Q: A histidine sits on a strand in the middle of this site, among charged side chains. What protein does it belong to?

A: The target is an HPF/RaiA family ribosome-associated protein from a Flavobacteriales bacterium. Every structure here is predicted, and every binding outcome is inferred from those predictions rather than measured.

Q: Here is the target sequence: MHIQINTDKNIEGTEELAAHVRSVVEKSLEHFAERLTRVEVHLSDENADKSGTHDHTCTMEARPNGMEPFAATHKAANVHLAVDGAAQRLANKLRTRFGRLDDRLGAARLPFEDEKA

And here is the starting minibinder, 67 residues long: NNRRYYRMFDRLLRRNKAAYMQYLELLIAYQDADDAEYATDDEEERKRFRAEKRAAKKEIKEIFRAN

Folding the sequences together gives this model.
């Protein structure tokens, strides 16, 4: 499972931050790691350019082998909380979606693949 | 198969990150509604979640068509 970390201009992408994100994702998704090729992590601070509270957003996209991606997002007061929340939400979503796949034939399709109409 | 999706995603992210992030939010909404549709025994709730899925799918199609 490859972990790619993307930060926006308002978040300093340090080695310490990258190591923390990798650790959280690896722990949170350890039961699914063999079924995933890649996890894309996007970190942003959407309120940094505006007056107001600093809200950090972490959006994660998990890319399973031979399946559509799954995503989760979490907003929090700081980047570490945003990462923790997004990883937990993503793990819950993967548990649900892989559980459904193991119980049924066929995976959910990406919405734009239905181009027959 | 997954290579085709990821080429489309990587292209969108490179050309218009804001649109890519909007796509991810819509994907989350689609998948949450799909899980809720699967889990409910209430036919009226199932109809509502199905409509939510269709709306998100329509918006996702527009994002990729426009970019």
């Amino acid at each position: 499972m490859h972990i790619q970390i993307n930060t926006d201009k308002n978040i300093e992408g340090t080695e310490e931050l990258a190591a923390h994100v990798r650790s959280v994702v690896e722990k949170s998704l350890e039961h699914f790691a063999e079924r995933l090729t890649r996890v894309e992590v996007h970190l942003s601070d959407e309120n940094a350019d505006k007056s107001g509270t600093h809200d950090h957003t972490c959006t994660m996209e998990a890319r399973p082998n031979g399946m559509e991606p799954f995503a989760a997002t979490h907003k929090a007061a700081n980047v570490h909380l945003a990462v923790d929340g997004a990883a937990q939400r993503l793990a819950n979503k993967l548990r649900t979606r892989f559980g459904r796949l193991d119980d049924r034939l066929g995976a959910a399709r990406l919405p734009f693949e239905d181009e027959k109409a | 198969n997954n290579r085709r999706y990821y080429r489309m995603f990587d292209r969108l992210l490179r050309r218009n990150k804001a649109a890519y992030m909007q796509y991810l939010e819509l994907l989350i909404a689609y998948q949450d509604a799909d899980d809720a549709e699967y889990a409910t025994d209430d036919e009226e709730e199932r109809k509502r979640f199905r409509a939510e899925k269709r709306a998100a799918k329509k918006e996702i199609k527009e994002i990729f068509r426009a970019n």

The first candidate is Asp35→Glu, in the binder's second helix, where the aspartate forms salt bridges with target Arg97 and Arg100. How does it fare?

A: It scores about level, so the start remains the current lead. Glutamate gives up both bridges and hydrogen-bonds to target Thr96. That bond, or simply keeping a negative charge near the arginines, may compensate.

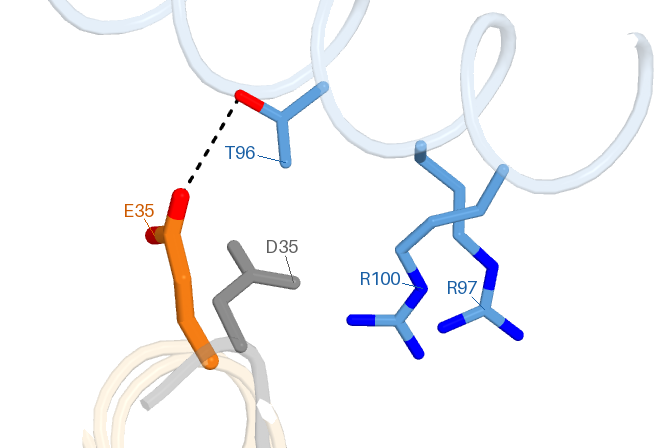
Asp35→Glu beside target Thr96, Arg97 and Arg100, with the old side chain gray, the new one orange and target residues blue. These views use one predicted model apiece and draw its polar contacts as dashes; the text goes by what most predictions agree on, which may be fewer bonds.

Q: What about Lys17→His with Leu24→Tyr, both in helix 2? The lysine grazes target Thr7, and the leucine rests on target Thr59 and Glu61.

A: The pair is inferior by the score. His17 finds no lasting partner, Tyr24 adds a hydrogen bond to target His42, and the binder shifts position. The ring may be too bulky, though this candidate cannot separate the swaps.

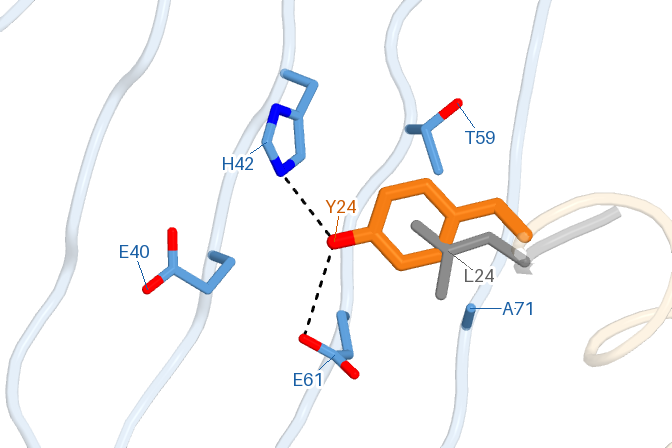
Leu24→Tyr with target Glu40, His42, Thr59, Glu61 and Ala71.

Q: Binder Arg4, in helix 1, has no stable contact with the target. What does Arg4→Tyr do?

A: The prediction hardly moves, and the swap is not kept. Tyrosine makes no lasting contact either, which probably explains the indifference.

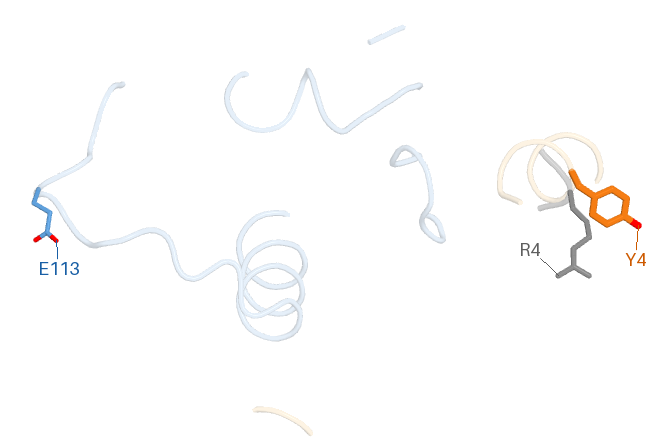
Arg4→Tyr with target Glu113.

Q: And Arg4→Phe at that free position, together with Leu24→Phe over target Thr59 and Glu61?

A: That is a predicted loss. Phe4 stays out of contact, while Phe24 additionally reaches target His42 and Ala71, and binder Met21 comes off target Thr59. Crowding by the ring at 24 is a plausible cause, though it is not isolated.

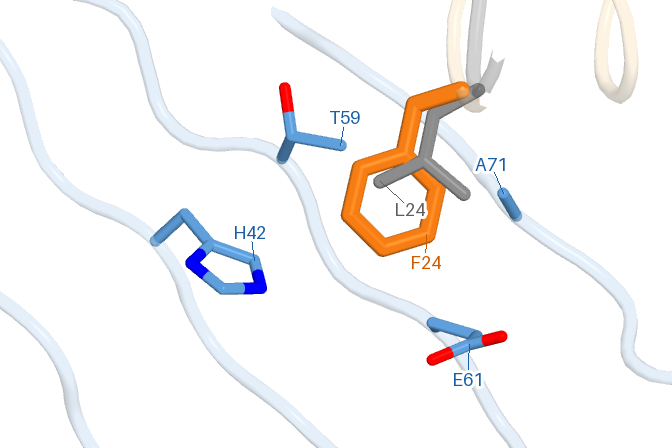
Leu24→Phe with target His42, Thr59, Glu61 and Ala71.

Q: In helix 1, binder Tyr5 lies against target Glu68, Leu110, Phe112 and Glu113, hydrogen-bonding to the last. What happens with Tyr5→Arg?

A: It scores above the start and becomes the current lead. Arginine only brushes Glu68, but binder Asn2 and Gln31 gain hydrogen bonds to the target backbone at Gly66 and Ala71, respectively. A positive charge may suit these acidic neighbours, and releasing the target's tail may let the binder settle elsewhere.

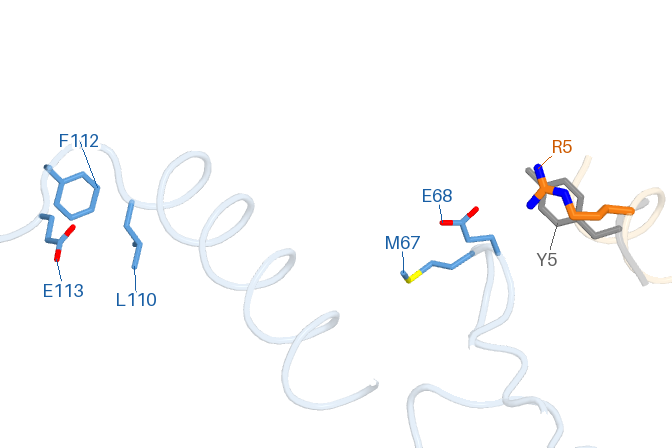
Tyr5→Arg with target Met67, Glu68, Leu110, Phe112 and Glu113.

Q: How does Asp35→Phe compare, replacing the partner of target Arg97 and Arg100?

A: It is expected to be a weaker binder than the current lead. The ring lies against target Lys93, Thr96 and Arg100, with no salt bridges. Since glutamate is tolerated without those bridges, the likely problem is putting an uncharged, greasy group in a basic patch.

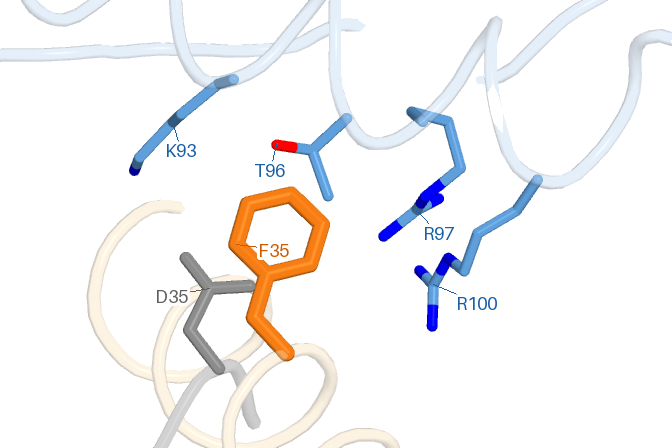
Asp35→Phe with target Lys93, Thr96, Arg97 and Arg100.

Q: Binder Asn2, at the start of helix 1, touches target Gly66 and Met67 and hydrogen-bonds to the glycine's backbone. What of Asn2→Ser?

A: This candidate is superior by the score, so Ser2 joins Arg5 in the current lead. Serine keeps only the packing against Gly66. A small residue may fit more easily beside this loop, but the contacts do not explain the gain.

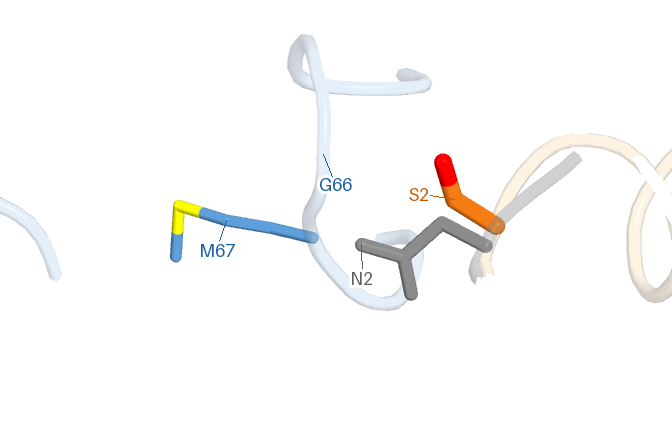
Asn2→Ser with target Gly66 and Met67.

Q: Suppose Phe9→Trp comes with Gln31→Met. Phe9, in helix 1, sits on target Pro69. Gln31, in helix 2, touches target Phe70 and hydrogen-bonds to Lys93 and the backbone of Pro69 and Ala71.

A: The predicted loss is large. Trp9 still meets Pro69, and Met31 lies against Phe70, Ala71 and Lys93, but it lacks the amide that makes those hydrogen bonds. Their loss is a likely cost, although tryptophan's bulk could contribute.

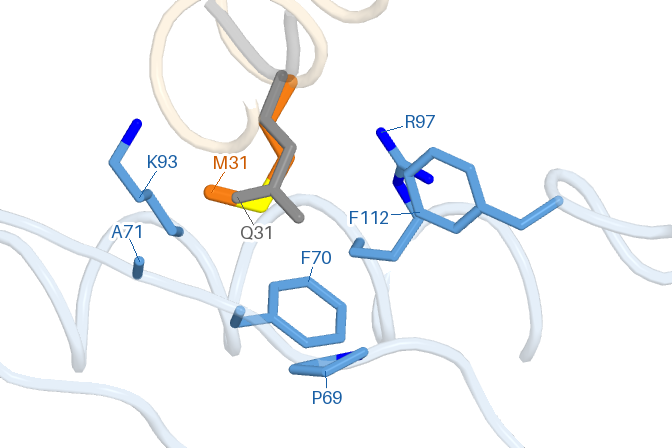
Gln31→Met with target Pro69, Phe70, Ala71, Lys93, Arg97 and Phe112.

Q: What about Phe9→Tyr, again at target Pro69, with Arg50→Met at a helix 3 position that has no regular target contact?

A: Together they give a predicted gain, and both enter the current lead. Tyr9 stays on Pro69, and Met50 remains off the interface. The contacts offer no explanation, and neither swap can take the credit alone.

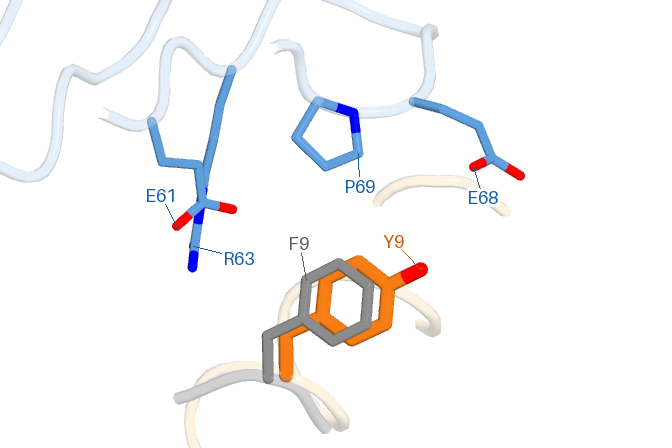
Phe9→Tyr with target Glu61, Arg63, Glu68 and Pro69.

Q: Binder Tyr6, in helix 1, leans on target Arg63 and Pro69 and hydrogen-bonds to the backbone of Met67. How does Tyr6→Phe do?

A: It scores below the current lead. The ring keeps both packing partners, but without a hydroxyl it cannot bond to the loop's backbone, which suggests that this bond is useful.

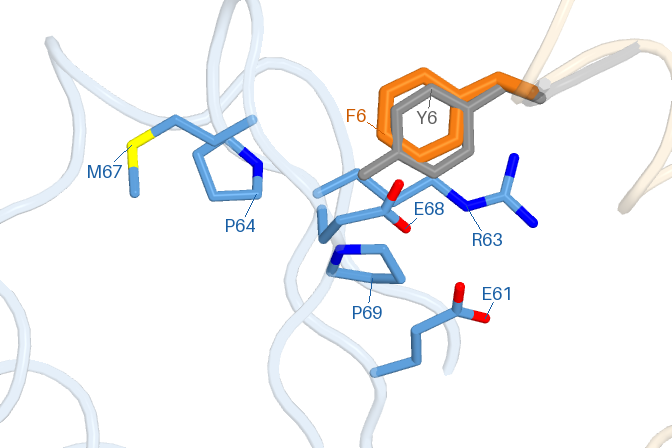
Tyr6→Phe with target Arg63, Met67, Pro69 and their neighbours.

Q: Binder Lys17 now skims target Asn6, Thr7 and His42. What follows from Lys17→Thr?

A: The result is essentially a tie, and lysine stays. Threonine makes no persistent contact, so those glancing touches probably contribute little.

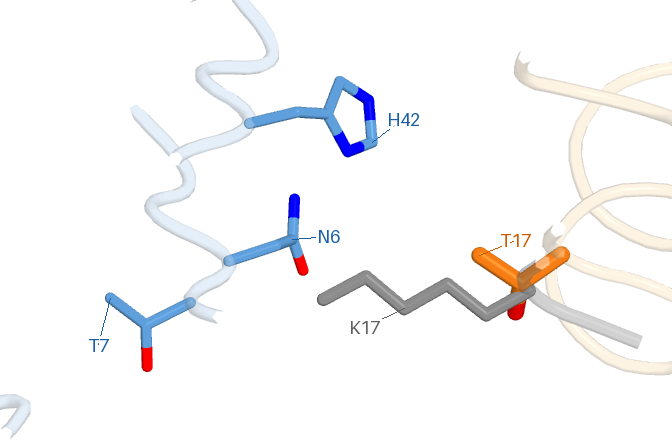
Lys17→Thr with target Asn6, Thr7 and His42.

Q: And Tyr20→Gln? This helix 2 tyrosine rests on target Glu61 and hydrogen-bonds to both Glu61 and Arg63.

A: It is expected to be a much weaker binder. Glutamine only grazes target Glu40 and His42, and binder Ser2, Tyr6 and Tyr9 each lose a contact with the target loop. Tyrosine's rigid reach seems to place its hydroxyl at the charged pair and help hold helix 1 in position.

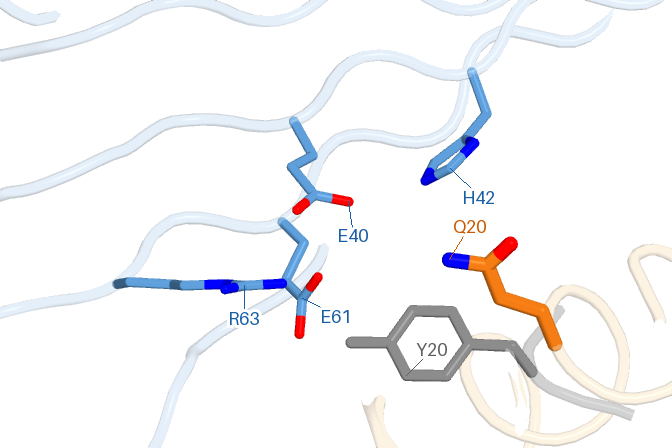
Tyr20→Gln with target Glu40, His42, Glu61 and Arg63.

Q: What does Tyr6→Gly do, given that tyrosine's contacts with target Arg63, Met67 and Pro69?

A: It scores far below the current lead. Glycine scarcely reaches Arg63, and binder Ser2 leaves target Gly66. Set beside the milder loss with phenylalanine, this suggests that the ring matters as well as the hydroxyl. Glycine may also loosen the helix.

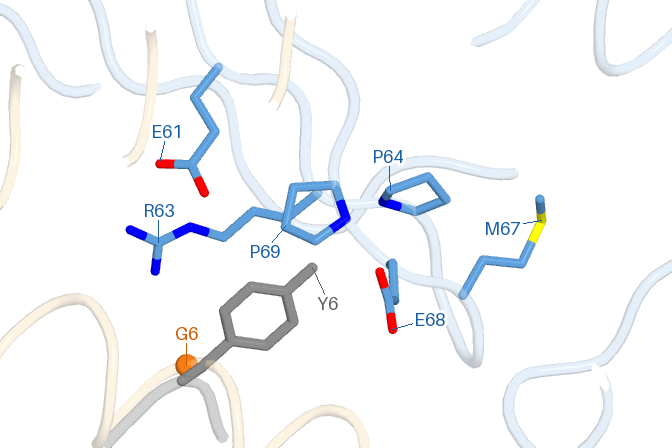
Tyr6→Gly with target Arg63, Met67, Pro69 and their neighbours.

Q: Binder Ile28, in helix 2, covers target Ala71, Ala72 and Thr73. How about Ile28→Leu?

A: That brings a large predicted loss. Leucine covers the same stretch of strand, but binder Gln31 loses its bond to the backbone of target Pro69, and binder Ser2 and Met21 lose contacts too. Isoleucine branches closer to the backbone, and that shape may set how the helix sits on the sheet.

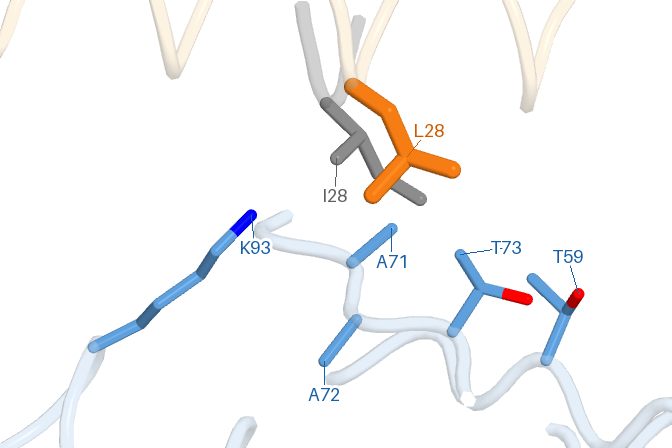
Ile28→Leu with target Thr59, Ala71, Ala72, Thr73 and Lys93.

Q: Farther along helix 2, Tyr38 lies against target Arg100. What is predicted for Tyr38→Phe?

A: There is no appreciable change, and the current lead stands. Phenylalanine lies against Arg100 as well, so the hydroxyl appears dispensable here.

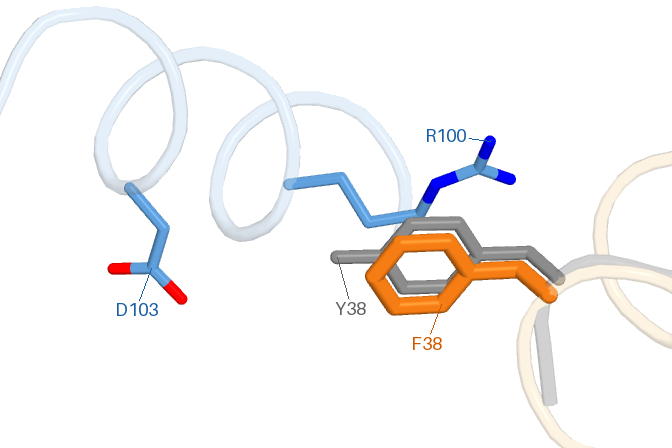
Tyr38→Phe with target Arg100 and Asp103.

Q: Binder Asp10, in helix 1, forms salt bridges with target Arg38 and Arg63 while sitting near the like charge of Glu40. What about Asp10→Leu?

A: It is far inferior by the score. Leucine just brushes Arg63, and binder Ser2, Tyr6 and Leu13 each lose a contact. The bridges apparently anchor helix 1 and outweigh any repulsion from Glu40.

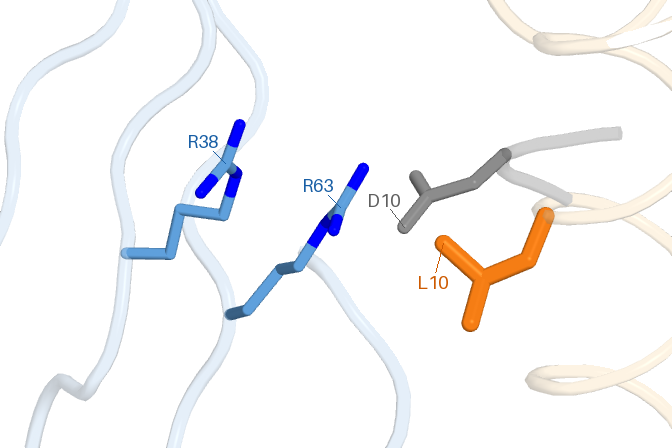
Asp10→Leu with target Arg38 and Arg63.

Q: Take Ile28→Gln, over target Ala71 to Thr73, with Asp35→Leu, opposite target Arg97 and Arg100. Where does that land?

A: It scores below the current lead. Gln28 stays on the alanines and hydrogen-bonds to Thr73, while Leu35 trades the salt bridges for contact with target Thr96. Binder Gln31 also loses bonds to target Lys93 and Arg97. The missing charge may be responsible, but the two effects cannot be separated.

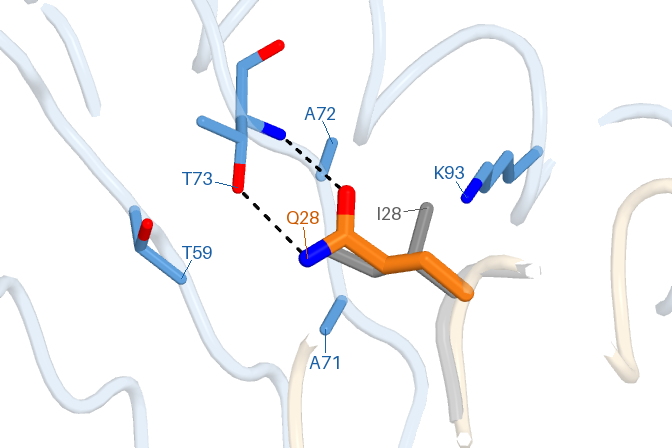
Ile28→Gln with target Thr59, Ala71, Ala72, Thr73 and Lys93.

Q: And if that same Asp35→Leu comes with Arg5→Leu, where the arginine lightly touches target Met67 and Glu68?

A: A much weaker binder is expected. Leu5 has no lasting contact, Leu35 again meets Thr96, and binder Gln31 and Asp34 each lose a contact with target Arg97. Both swaps remove a charge that complements the nearby target surface, so either could contribute.

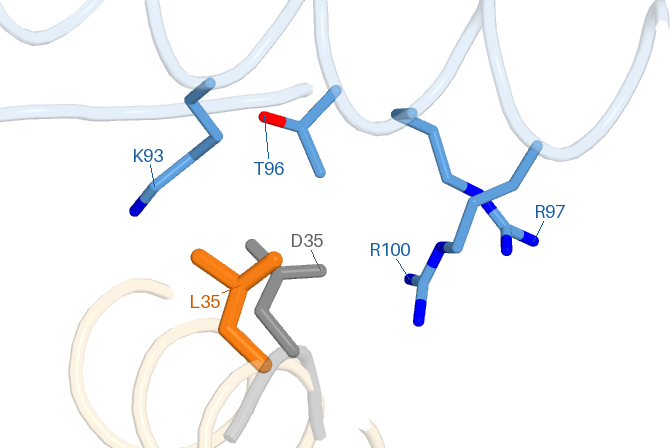
Asp35→Leu with target Lys93, Thr96, Arg97 and Arg100.

Q: What does Leu24→Tyr do alone, replacing the leucine on target Thr59 and Glu61?

A: The candidate scores far below the current lead. Tyrosine keeps those partners and adds hydrogen bonds to target His42 and Glu61, so the contacts alone do not explain the loss. Every candidate with a ring here is inferior, which suggests that the space suits something smaller.

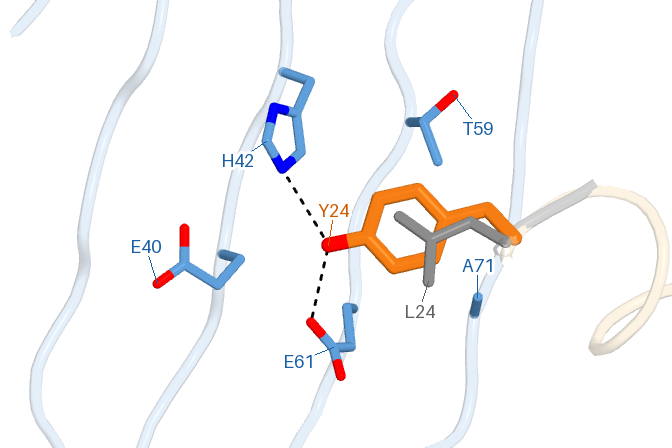
Leu24→Tyr with target Glu40, His42, Thr59, Glu61 and Ala71.

Q: Which design comes out on top overall?

A: The one carrying Asn2→Ser, Tyr5→Arg, Phe9→Tyr and Arg50→Met. It scores far above the start, and its interface is predicted with confidence. Its sequence is: NSRRRYRMYDRLLRRNKAAYMQYLELLIAYQDADDAEYATDDEEERKRFMAEKRAAKKEIKEIFRAN

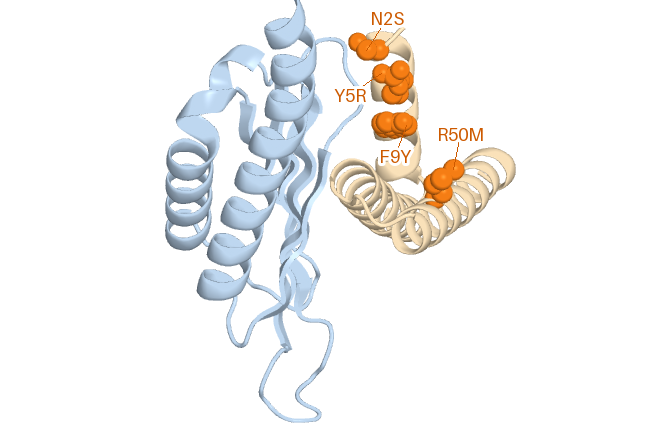
The whole final complex, with the target pale blue, the binder pale orange and side chains that differ from the start as orange spheres.

Q: So what does this target want from a binder?

A: Around target Arg63, the predictions favor a cluster of binder residues: Asp10 to pair with the arginines, Tyr20 to bond to target Glu61 and Arg63, and Tyr6 to supply both a ring and a hydroxyl for the adjoining loop. Beside that loop, they prefer serine to asparagine at binder position 2 and arginine to tyrosine at 5, with Tyr9 resting on target Pro69.

On the sheet, they favor aliphatic side chains of a particular shape, binder Leu24 and Ile28, and probably the amide of Gln31 for bonding to the target backbone. Opposite target Lys93, Arg97 and Arg100, the best-scoring design presents Asp32, Asp34 and Asp35. Only the last is varied, and either acid serves there. Binder positions 4, 17 and 38 tolerate the single swaps examined.

The predictions argue against rings at binder position 24, leucine at 28, hydrophobic replacements for the acids at 10 and 35, and smaller substitutes for Tyr6 or Tyr20. They tend to favor matching shape and charge over simply adding contacts.